# Nanobody variants against the Rhodotorula homeodomain transcription factor HD2

Target, HD2: MSSDAPPAVALPPAETALLASTTTHERVLVAQAVFERGTGDYAGVGKLLEGHALLRERGPEWFTADNLGRVFGVLLANAGYDPTTSFPAQAPELRKVAHKYYMDRVHELYEAMQLCQDQFRITYSEIQELKDGKLDWKLTHPDRALPPSPVRPGTALPAADAL

Starting nanobody (both chains numbered sequentially): EVQLVESGGGLVQPGGSLRLSCAASHFTFSLATMSWVRQAPGKGLEWIGRIDYFSDTTYNPSLQSLVTISRDNSKNTLYLQMNSLRAEDTATYYCARIKIGNSYAFDYWGQGTTVTVSS

Modelled complex:
């Protein structure tokens, strides 16, 4: 039986919601702590993680062995592993899982940077068009503050961001 | 916004081979996990396989012997090599990106390229 089904073969709804409730940096931290302690010591994982600045919004119940076991089980499944498999501290499989979540975070940060750059370019172009339109109109109609815009209604709808 | 553009489809005889390409832009292709999916006329979507940023591949077992997925990060291009094509391989073939952090979801799709296997 094939191990890697398409996305239509999804986690059960509760596990999907649990995965979605975590951020990429939380996933990195949990996977790294489980790499250090193994899947047999979620209490030790909790101690490594509690008080971490990036996890300060999580209450104490989040760091219990039971909850961290559920969280990491979902992280294993998302990485293509049987969520019930046990691994000792520093197992090669745990290193690979931690690396996957590290790379997911790296990819997410690159995507965020690209989005910021794209928004800057769009905003800059709009400012230049406005300045050019105002200057052109002012030079031809010095007695008026601002001409009617030649831009049609609806050009700011999907067409403004269409690819 | 992410763009994925498939090409290389067309008419091919049974037993023939075909290589499809997917040109990727507006994201860091080398960090993405990519997938191929197909849809035969009047049928549902069928997952073909995926390739992660390590270039490790995973295939639909029913297609594993017929297809090979590869990538060229220097050209931002994903490939699907298909061999020994049959009439039932007639479909629209889509390139898709797996959503960051959720291996069970696709966040972007191409328009598809149509492959027709007919004598």
């Amino acid at each position: 039986m094939s191990s890697d089904a398409p996305p239509a073969v999804a986690l059960p709804p509760a596990e999907t919601a649990l995965l979605a409730s975590t951020t990429t940096h939380e996933r990195v931290l949990v996977a790294q702590a489980v790499f250090e302690r193994g899947t047999g010591d979620y209490a030790g994982v909790g101690k490594l993680l509690e008080g971490h600045a990036l996890l300060r919004e999580r209450g104490p119940e989040w760091f219990t062995a039971d909850n961290l076991g559920r969280v990491f089980g979902v992280l294993l499944a998302n990485a293509g592993y049987d969520p019930t498999t046990s691994f000792p501290a520093q197992a090669p499989e745990l290193r690979k899982v931690a690396h996957k979540y590290y790379m997911d975070r790296v990819h997410e940060l690159y995507e965020a940077m690209q989005l910021c750059q794209d928004q800057f370019r769009i905003t800059y172009s709009e400012i230049q068009e406005l300045k050019d339109g105002k200057l052109d109109w002012k030079l031809t109609h010095p007695d008026r503050a601002l001409p009617p815009s030649p831009v049609r209604p609806g050009t700011a709808l999907p067409a403004a961001d269409a690819l | 916004e992410v763009q994925l553009v498939e090409s290389g489809g067309g008419l091919v005889q049974p037993g023939g081979s075909l290589r499809l390409s997917c040109a990727a832009s507006h994201f860091t292709f080398s960090l993405a996990t990519m997938s191929w999916v197909r849809q035969a006329p009047g049928k549902g979507l069928e997952w073909i396989g995926r390739i992660d940023y390590f270039s490790d591949t995973t295939y639909n077992p029913s297609l594993q012997s017929l297809v090979t997925i590869s990538r060229d990060n220097s050209k931002n291009t994903l490939y699907l090599q298909m061999n020994s094509l049959r009439a039932e391989d007639t479909a629209t073939y889509y390139c898709a990106r797996i959503k960051i952090g959720n291996s069970y979801a696709f966040d972007y799709w191409g328009q598809g390229t149509t492959v027709t296997v007919s004598s």

Every structure and binding outcome here was computed, and none was measured in an experiment.

1. The first design changed nanobody threonine 28 to leucine and glycine 101 to isoleucine. Thr28 in CDR1 had grazed target His107 and Tyr110, while the Gly101 backbone in CDR3 had hydrogen-bonded to target Arg27 and Asn78. It came out about level in the prediction, so the start remained the working design. Leu28 settled against target Tyr110, but Ile101 kept only the Arg27 bond, so gains and losses may have cancelled.

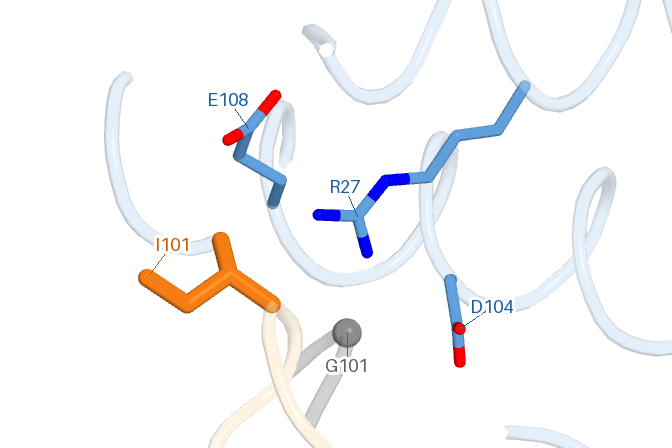
Glycine 101 to isoleucine, with the old residue gray, the new one orange, and target Arg27, Asp104 and Glu108 blue. Only one of the repeated predictions is pictured each time, with dashes for its possible hydrogen bonds; only those that persist from model to model count as bonds in the text.

2. Next came phenylalanine 54 to leucine in CDR2 and serine 103 to asparagine in CDR3. Phe54 had rested on target His99, and Ser103 had made two hydrogen bonds to target Asn78. The pair came out ahead in the prediction and became the working design. The nanobody shifted, Leu54 had no lasting contact, and Asn103 kept both bonds, which left the gain unexplained.

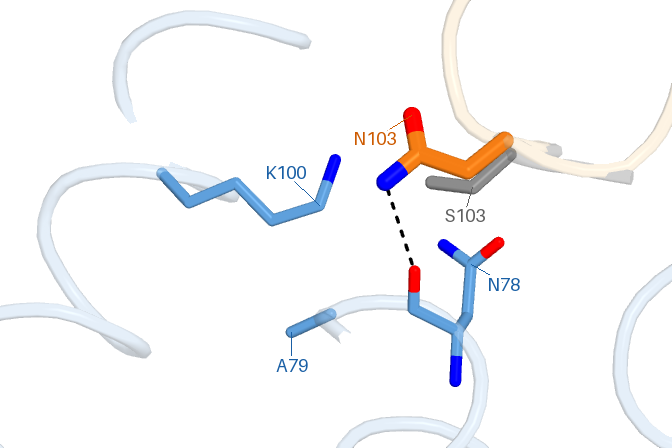
Serine 103 to asparagine, beside target Asn78, Ala79 and Lys100.

3. Glycine 101 to asparagine was paired with alanine 105 to asparagine. Gly101 had bonded to target Arg27 and Asn78, whereas Ala105 had no regular partner. The prediction put this design far behind. No reliable binding arrangement emerged, so neither swap could be singled out.

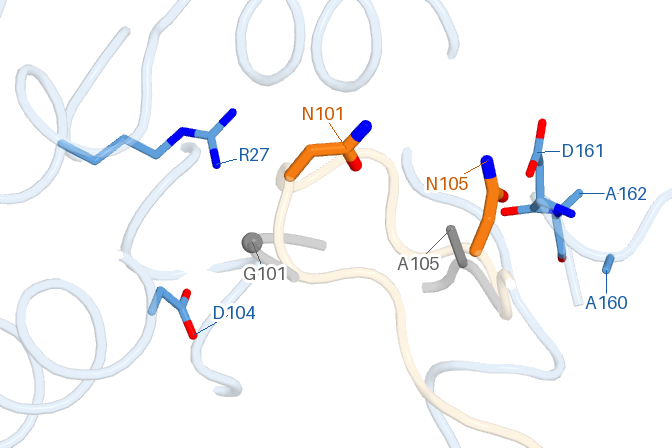
Glycine 101 to asparagine and alanine 105 to asparagine, overlaid on the earlier pose near target Arg27, Asp104 and Asp161.

4. Tyrosine 104 to phenylalanine removed a hydroxyl from CDR3. The tyrosine had touched target Val9, Leu11 and Asn78 and hydrogen-bonded to the Ala77 backbone. The predicted result was roughly a tie, and the tyrosine stayed. Phe104 lay against those residues plus target Ala5 and Ala10, with a backbone bond to Ala5, suggesting that the ring mattered more than its hydroxyl.

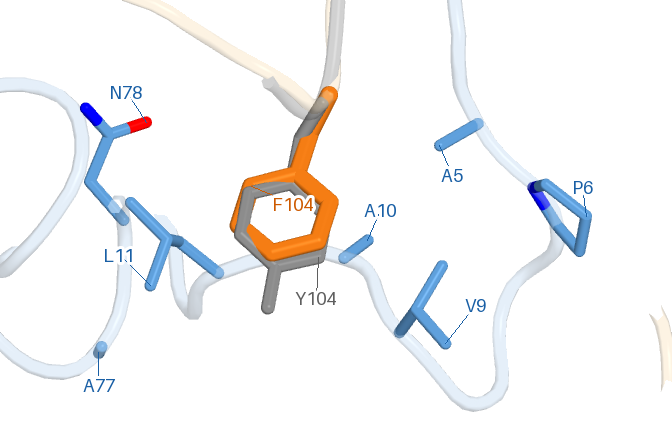
Tyrosine 104 to phenylalanine, among target Ala5, Val9, Leu11, Ala77 and Asn78.

5. Isoleucine 98 to histidine altered a CDR3 residue with no consistent target contact. This swap came out ahead in the prediction and was carried forward. His98 had no steady partner either, but the pose moved, and nanobody Tyr104 traded target Val9 for Leu19. An indirect effect on loop shape was plausible, though the contacts did not establish it.

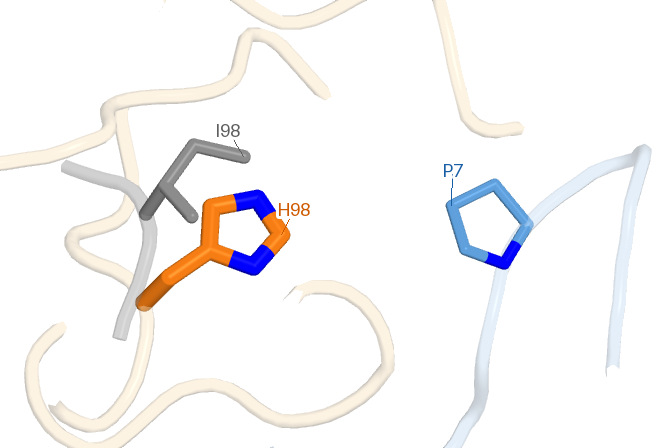
Isoleucine 98 to histidine, shown with target Pro7.

6. This design changed tyrosine 53 to phenylalanine and leucine 54 to glutamate in CDR2. Tyr53 had touched target His99 and Met103, hydrogen-bonding to the histidine, while Leu54 had lacked a partner. It finished ahead in the prediction and became the working design. Phe53 lost the hydrogen bond but added packing against target Lys100, and Glu54 formed a salt bridge with target Lys96. Nanobody Arg50 and Tyr104 also reached target Pro7. Charge pairing and extra packing could both have helped.

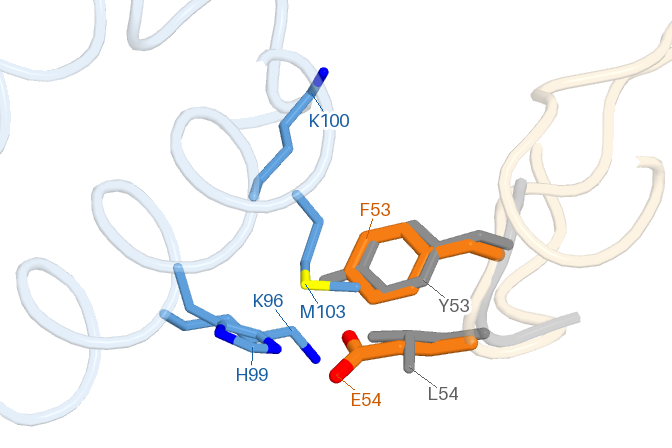
Tyrosine 53 to phenylalanine and leucine 54 to glutamate, with target Lys96, His99, Lys100 and Met103.

7. Isoleucine 100 to leucine came with asparagine 102 to glutamate. In CDR3, Ile100 had nestled among target Asp104, His107, Glu108 and Glu111, and Asn102 had touched target Leu19. The design fell far behind in the prediction. Glu102 still met Leu19, but Leu100 lost Glu111, as did the salt bridge from nanobody Arg97, although Thr28 gained a bond there. Altered branching or added negative charge near an acidic helix may have been responsible.

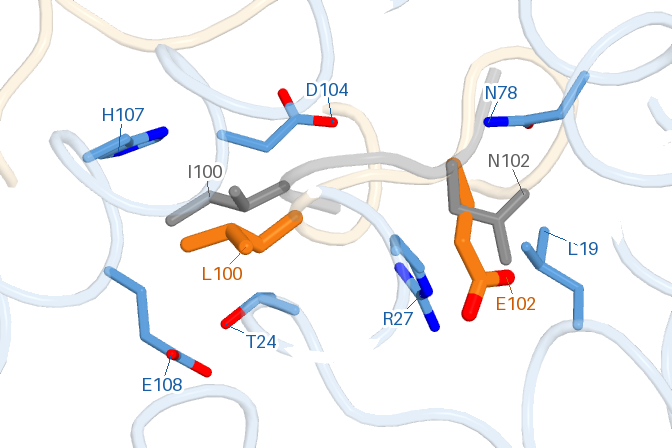
Isoleucine 100 to leucine and asparagine 102 to glutamate, with target Leu19, Asp104, His107 and Glu108.

8. The swaps here were glycine 101 to glutamate and tyrosine 104 to methionine. Gly101 had bridged target Arg27 and Asn78, and Tyr104 had contacted target Pro7, Leu11, Leu19 and Asn78. In the prediction, this pair came out behind. Glu101 held only Arg27 and Met104 only Leu11, so the lost bond and the smaller packing surface were both likely costs.

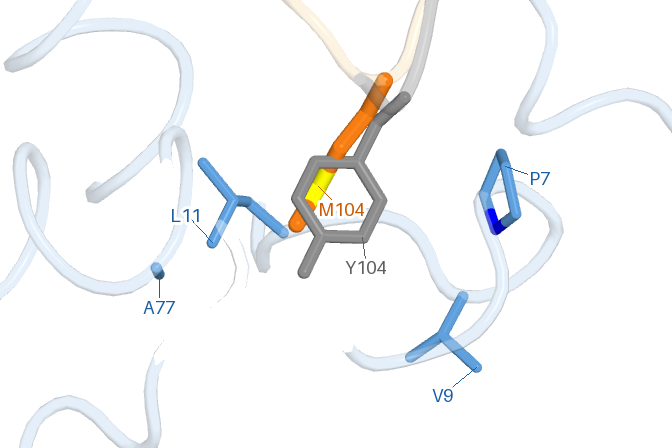
Tyrosine 104 to methionine near target Pro7, Val9, Leu11 and Ala77, with the old binder overlaid on the new pose.

9. Phenylalanine 53 to tyrosine was combined with glycine 101 to proline. Phe53 had leaned on target His99, Lys100 and Met103, and Gly101 had bonded to target Arg27 and Asn78. The combination landed far behind in the prediction, with no dependable pose. Proline was the likelier culprit, since it restricts the backbone and lacks an amide hydrogen, whereas earlier designs had accommodated Tyr53.

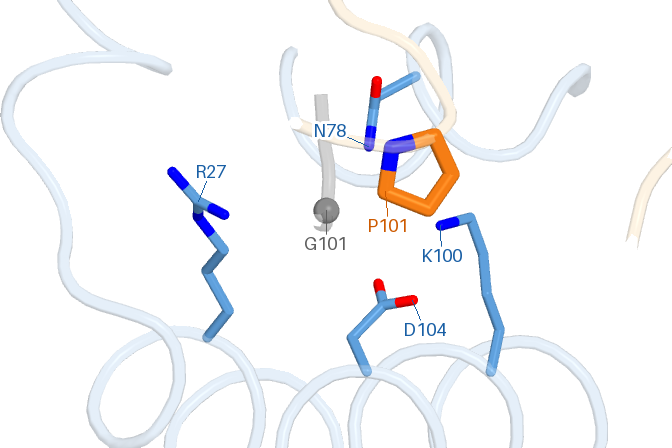
Glycine 101 to proline, overlaid on the earlier pose beside target Arg27, Asn78, Lys100 and Asp104.

10. Asparagine 103 to aspartate and tyrosine 104 to glycine changed two neighbours that had both touched target Asn78, with the tyrosine also reaching Pro7, Leu11 and Leu19. This design came out far behind in the prediction. Asp103 gained a salt bridge to target Lys100 but lost one Asn78 bond, and Gly104 only skimmed target Pro6 and Asn78. Removing the ring probably left a hydrophobic patch uncovered.

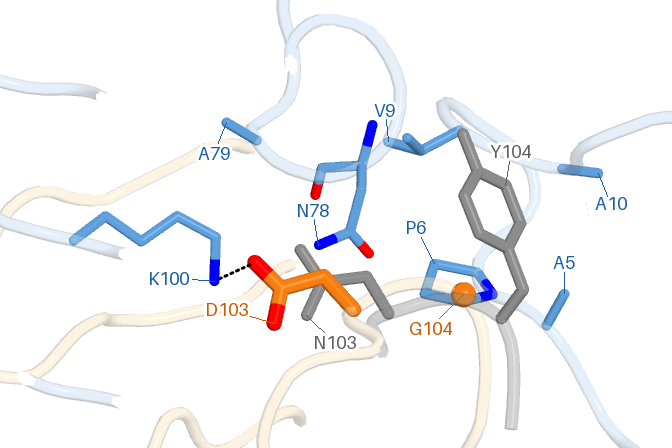
Asparagine 103 to aspartate and tyrosine 104 to glycine, with target Pro6, Val9, Asn78 and Lys100.

11. Glutamate 54 to leucine accompanied asparagine 103 to aspartate. Glu54 had paired with target Lys96, and Asn103 had bonded twice to target Asn78. The prediction placed the result behind the working design. Leu54 merely brushed target Lys96 and His99, Asp103 exchanged an Asn78 bond for the Lys100 bridge, and nanobody Tyr104 left target Pro7 and Leu19. The new charge pair apparently did not cover those losses.

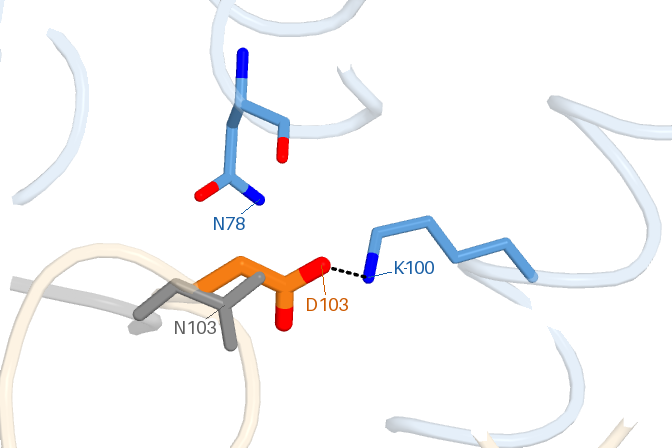
Asparagine 103 to aspartate, beside target Asn78 and Lys100.

12. This design changed arginine 97 to tyrosine and glycine 101 to tyrosine. Arg97 had formed a salt bridge with target Glu111, and Gly101 had bonded to target Arg27 and Asn78. It ended far behind in the prediction and could not be placed reliably. The missing positive charge, the new rings in CDR3, or both may have disrupted the fit.

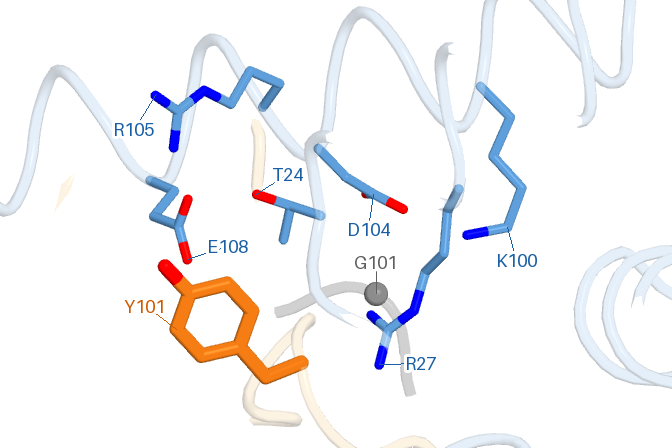
Glycine 101 to tyrosine, overlaid on the earlier pose near target Thr24, Arg27, Asp104 and Glu108.

13. Alanine 105 to threonine enlarged a CDR3 residue that had only grazed target Ser3. The two versions came out about even in the prediction, and alanine was kept. Thr105 lightly touched target Asp4, and nanobody Arg50 lost target Pro7. The position seemed too peripheral for this small change to matter.

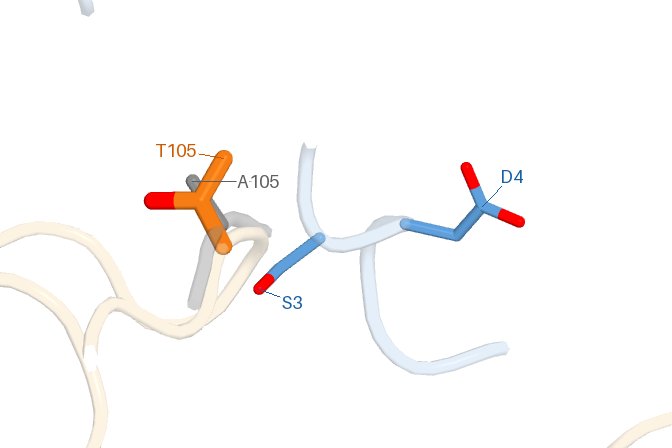
Alanine 105 to threonine, near target Ser3 and Asp4.

14. Asparagine 102 to aspartate and asparagine 103 to aspartate replaced the amides touching target Leu19 and Asn78, respectively. Together they came out far behind in the prediction. Asp102 scarcely reached Leu19, Asp103 traded an Asn78 bond for the target Lys100 bridge, and nanobody Tyr104 slipped from target Pro7 and Leu19 to Val9. Adjacent acids may have repelled each other or been costly to bury.

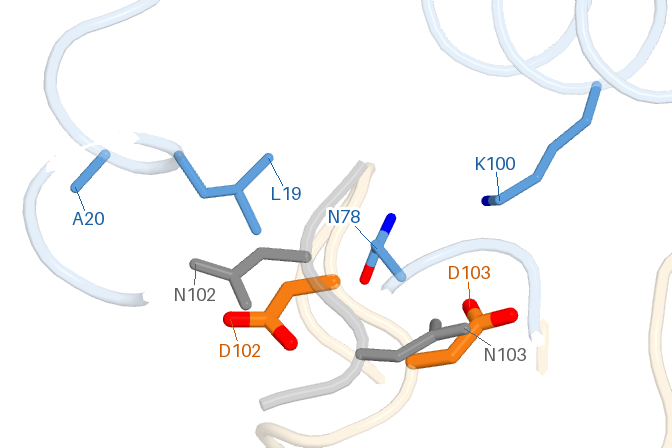
Asparagine 102 to aspartate and asparagine 103 to aspartate, with target Leu19, Ala20, Asn78 and Lys100.

15. Asparagine 103 to tyrosine and tyrosine 104 to asparagine moved the ring by one position. Asn103 had gripped target Asn78, and Tyr104 had covered target Pro7, Leu11, Leu19 and Asn78. The exchange finished behind in the prediction. Tyr103 packed broadly and hydrogen-bonded to target Asp104, and nanobody Asp52 paired with target Lys100, but Asn104 reached only target Val9. The ring appeared more useful at 104.

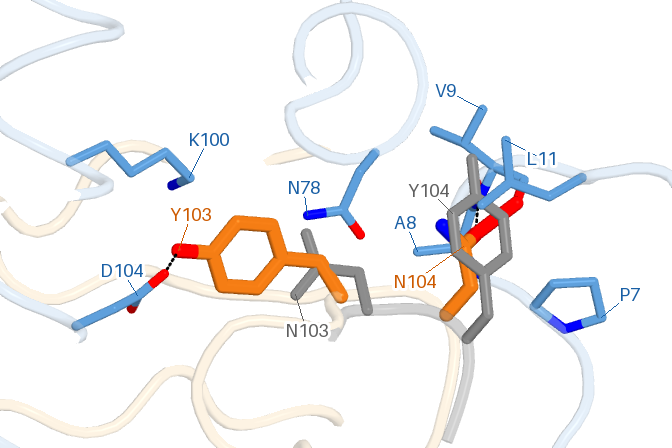
Asparagine 103 to tyrosine and tyrosine 104 to asparagine, with target Val9, Leu11, Asn78, Lys100 and Asp104.

16. Alanine 32 to valine in CDR1 was joined by asparagine 102 to arginine. Ala32 had brushed target His107, and Asn102 had rested against target Leu19. The prediction left this design far behind, without a trustworthy pose. Crowding, or repulsion between Arg102 and target Arg27, was possible, but no contacts were available to check.

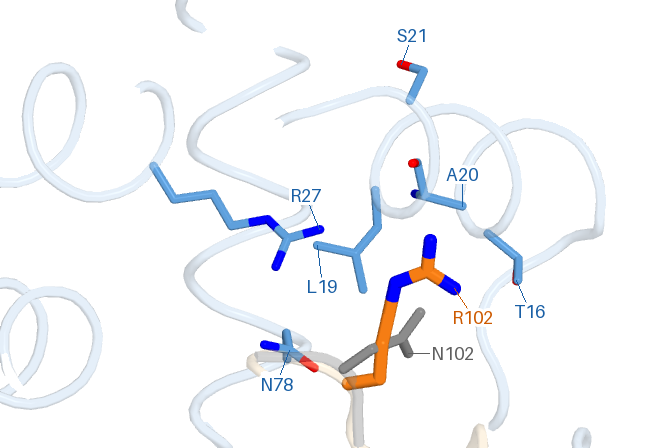
Asparagine 102 to arginine, overlaid on the earlier pose near target Leu19, Ala20, Arg27 and Asn78.

17. Tyrosine 104 to arginine and phenylalanine 106 to isoleucine replaced two CDR3 rings. Tyr104 had lain against target Pro7, Leu11, Leu19 and Asn78, and Phe106 against target Ser3 and Ala5. The pair dropped far behind in the prediction. Arg104 made only glancing contacts, while Ile106 moved to target Pro7 and Leu163. A charged side chain probably suited this largely nonpolar patch poorly.

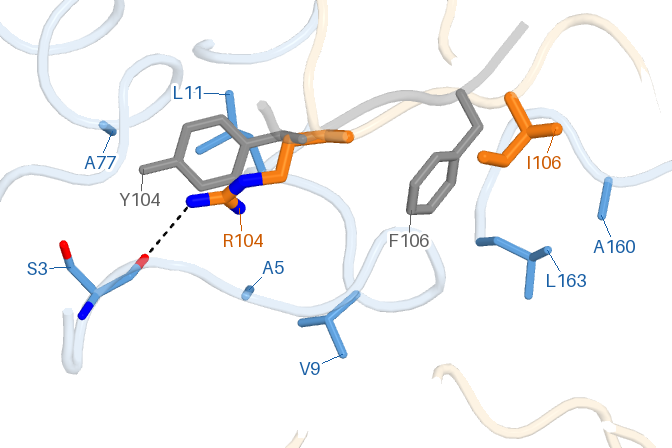
Tyrosine 104 to arginine and phenylalanine 106 to isoleucine, with target Ser3, Ala5, Val9, Leu11 and Leu163.

18. Leucine 31 to isoleucine was paired with glycine 101 to tyrosine. Leu31 in CDR1 had touched target His107 and Tyr110, and Gly101 had bonded to target Arg27 and Asn78. This design came out far behind in the prediction, with no convincing pose. Both designs carrying Tyr101 fared this way, which cast suspicion on that ring, though neither isolated it.

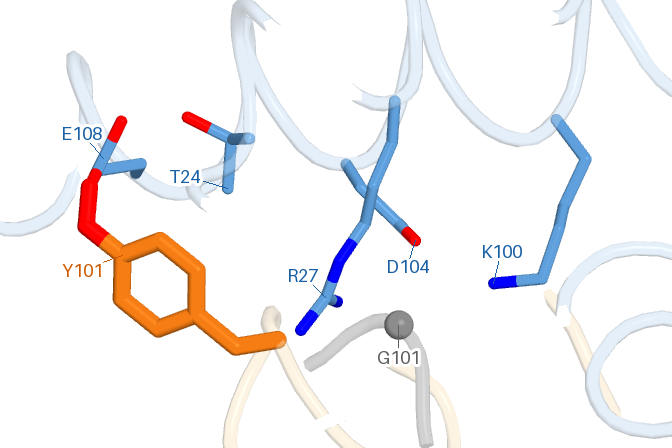
Glycine 101 to tyrosine, with target Thr24, Arg27, Lys100, Asp104 and Glu108.

The best overall was design 6, which came out far ahead of the start in the prediction and had a confidently modelled interface. It differed from the start by carrying Phe53, Glu54, His98 and Asn103.

Its sequence: EVQLVESGGGLVQPGGSLRLSCAASHFTFSLATMSWVRQAPGKGLEWIGRIDFESDTTYNPSLQSLVTISRDNSKNTLYLQMNSLRAEDTATYYCARHKIGNNYAFDYWGQGTTVTVSS

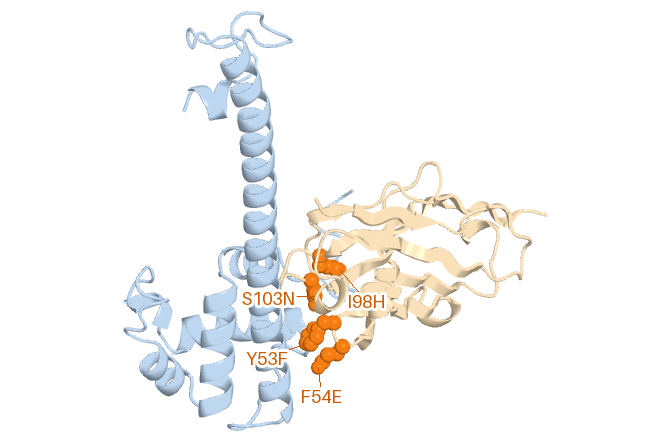
The whole final complex, with the target pale blue, the nanobody pale orange, and side chains that differ from the start as orange spheres.

Along the target helix from Lys96 to Glu111, the predictions favored a binder combining charge pairs with nonpolar packing. Nanobody acids at 54 and 56 met target Lys96, and Arg97 met target Glu111, while the nanobody's Phe53, Leu31 and Ile100 covered the surface between them. Histidine was preferred to isoleucine at nanobody position 98, for no clear reason.

Further along CDR3, the predictions favored glycine at 101 for backbone bonds to target Arg27 and Asn78, and neutral asparagines at 102 and 103 against target Leu19 and Asn78. Position 104 did best with an aromatic ring, either tyrosine or phenylalanine, over the patch around target Leu11. Nanobody Phe106 and framework residues including Leu45, Trp47 and Trp109 held the target's N-terminal stretch.

The predictions argued against acids at nanobody positions 102 or 103, arginine at 102, losing the ring at 104, and replacing Gly101, where only the isoleucine design stayed level. All of those warnings came from paired swaps, so they rest on patterns across designs and fix no blame on any single residue.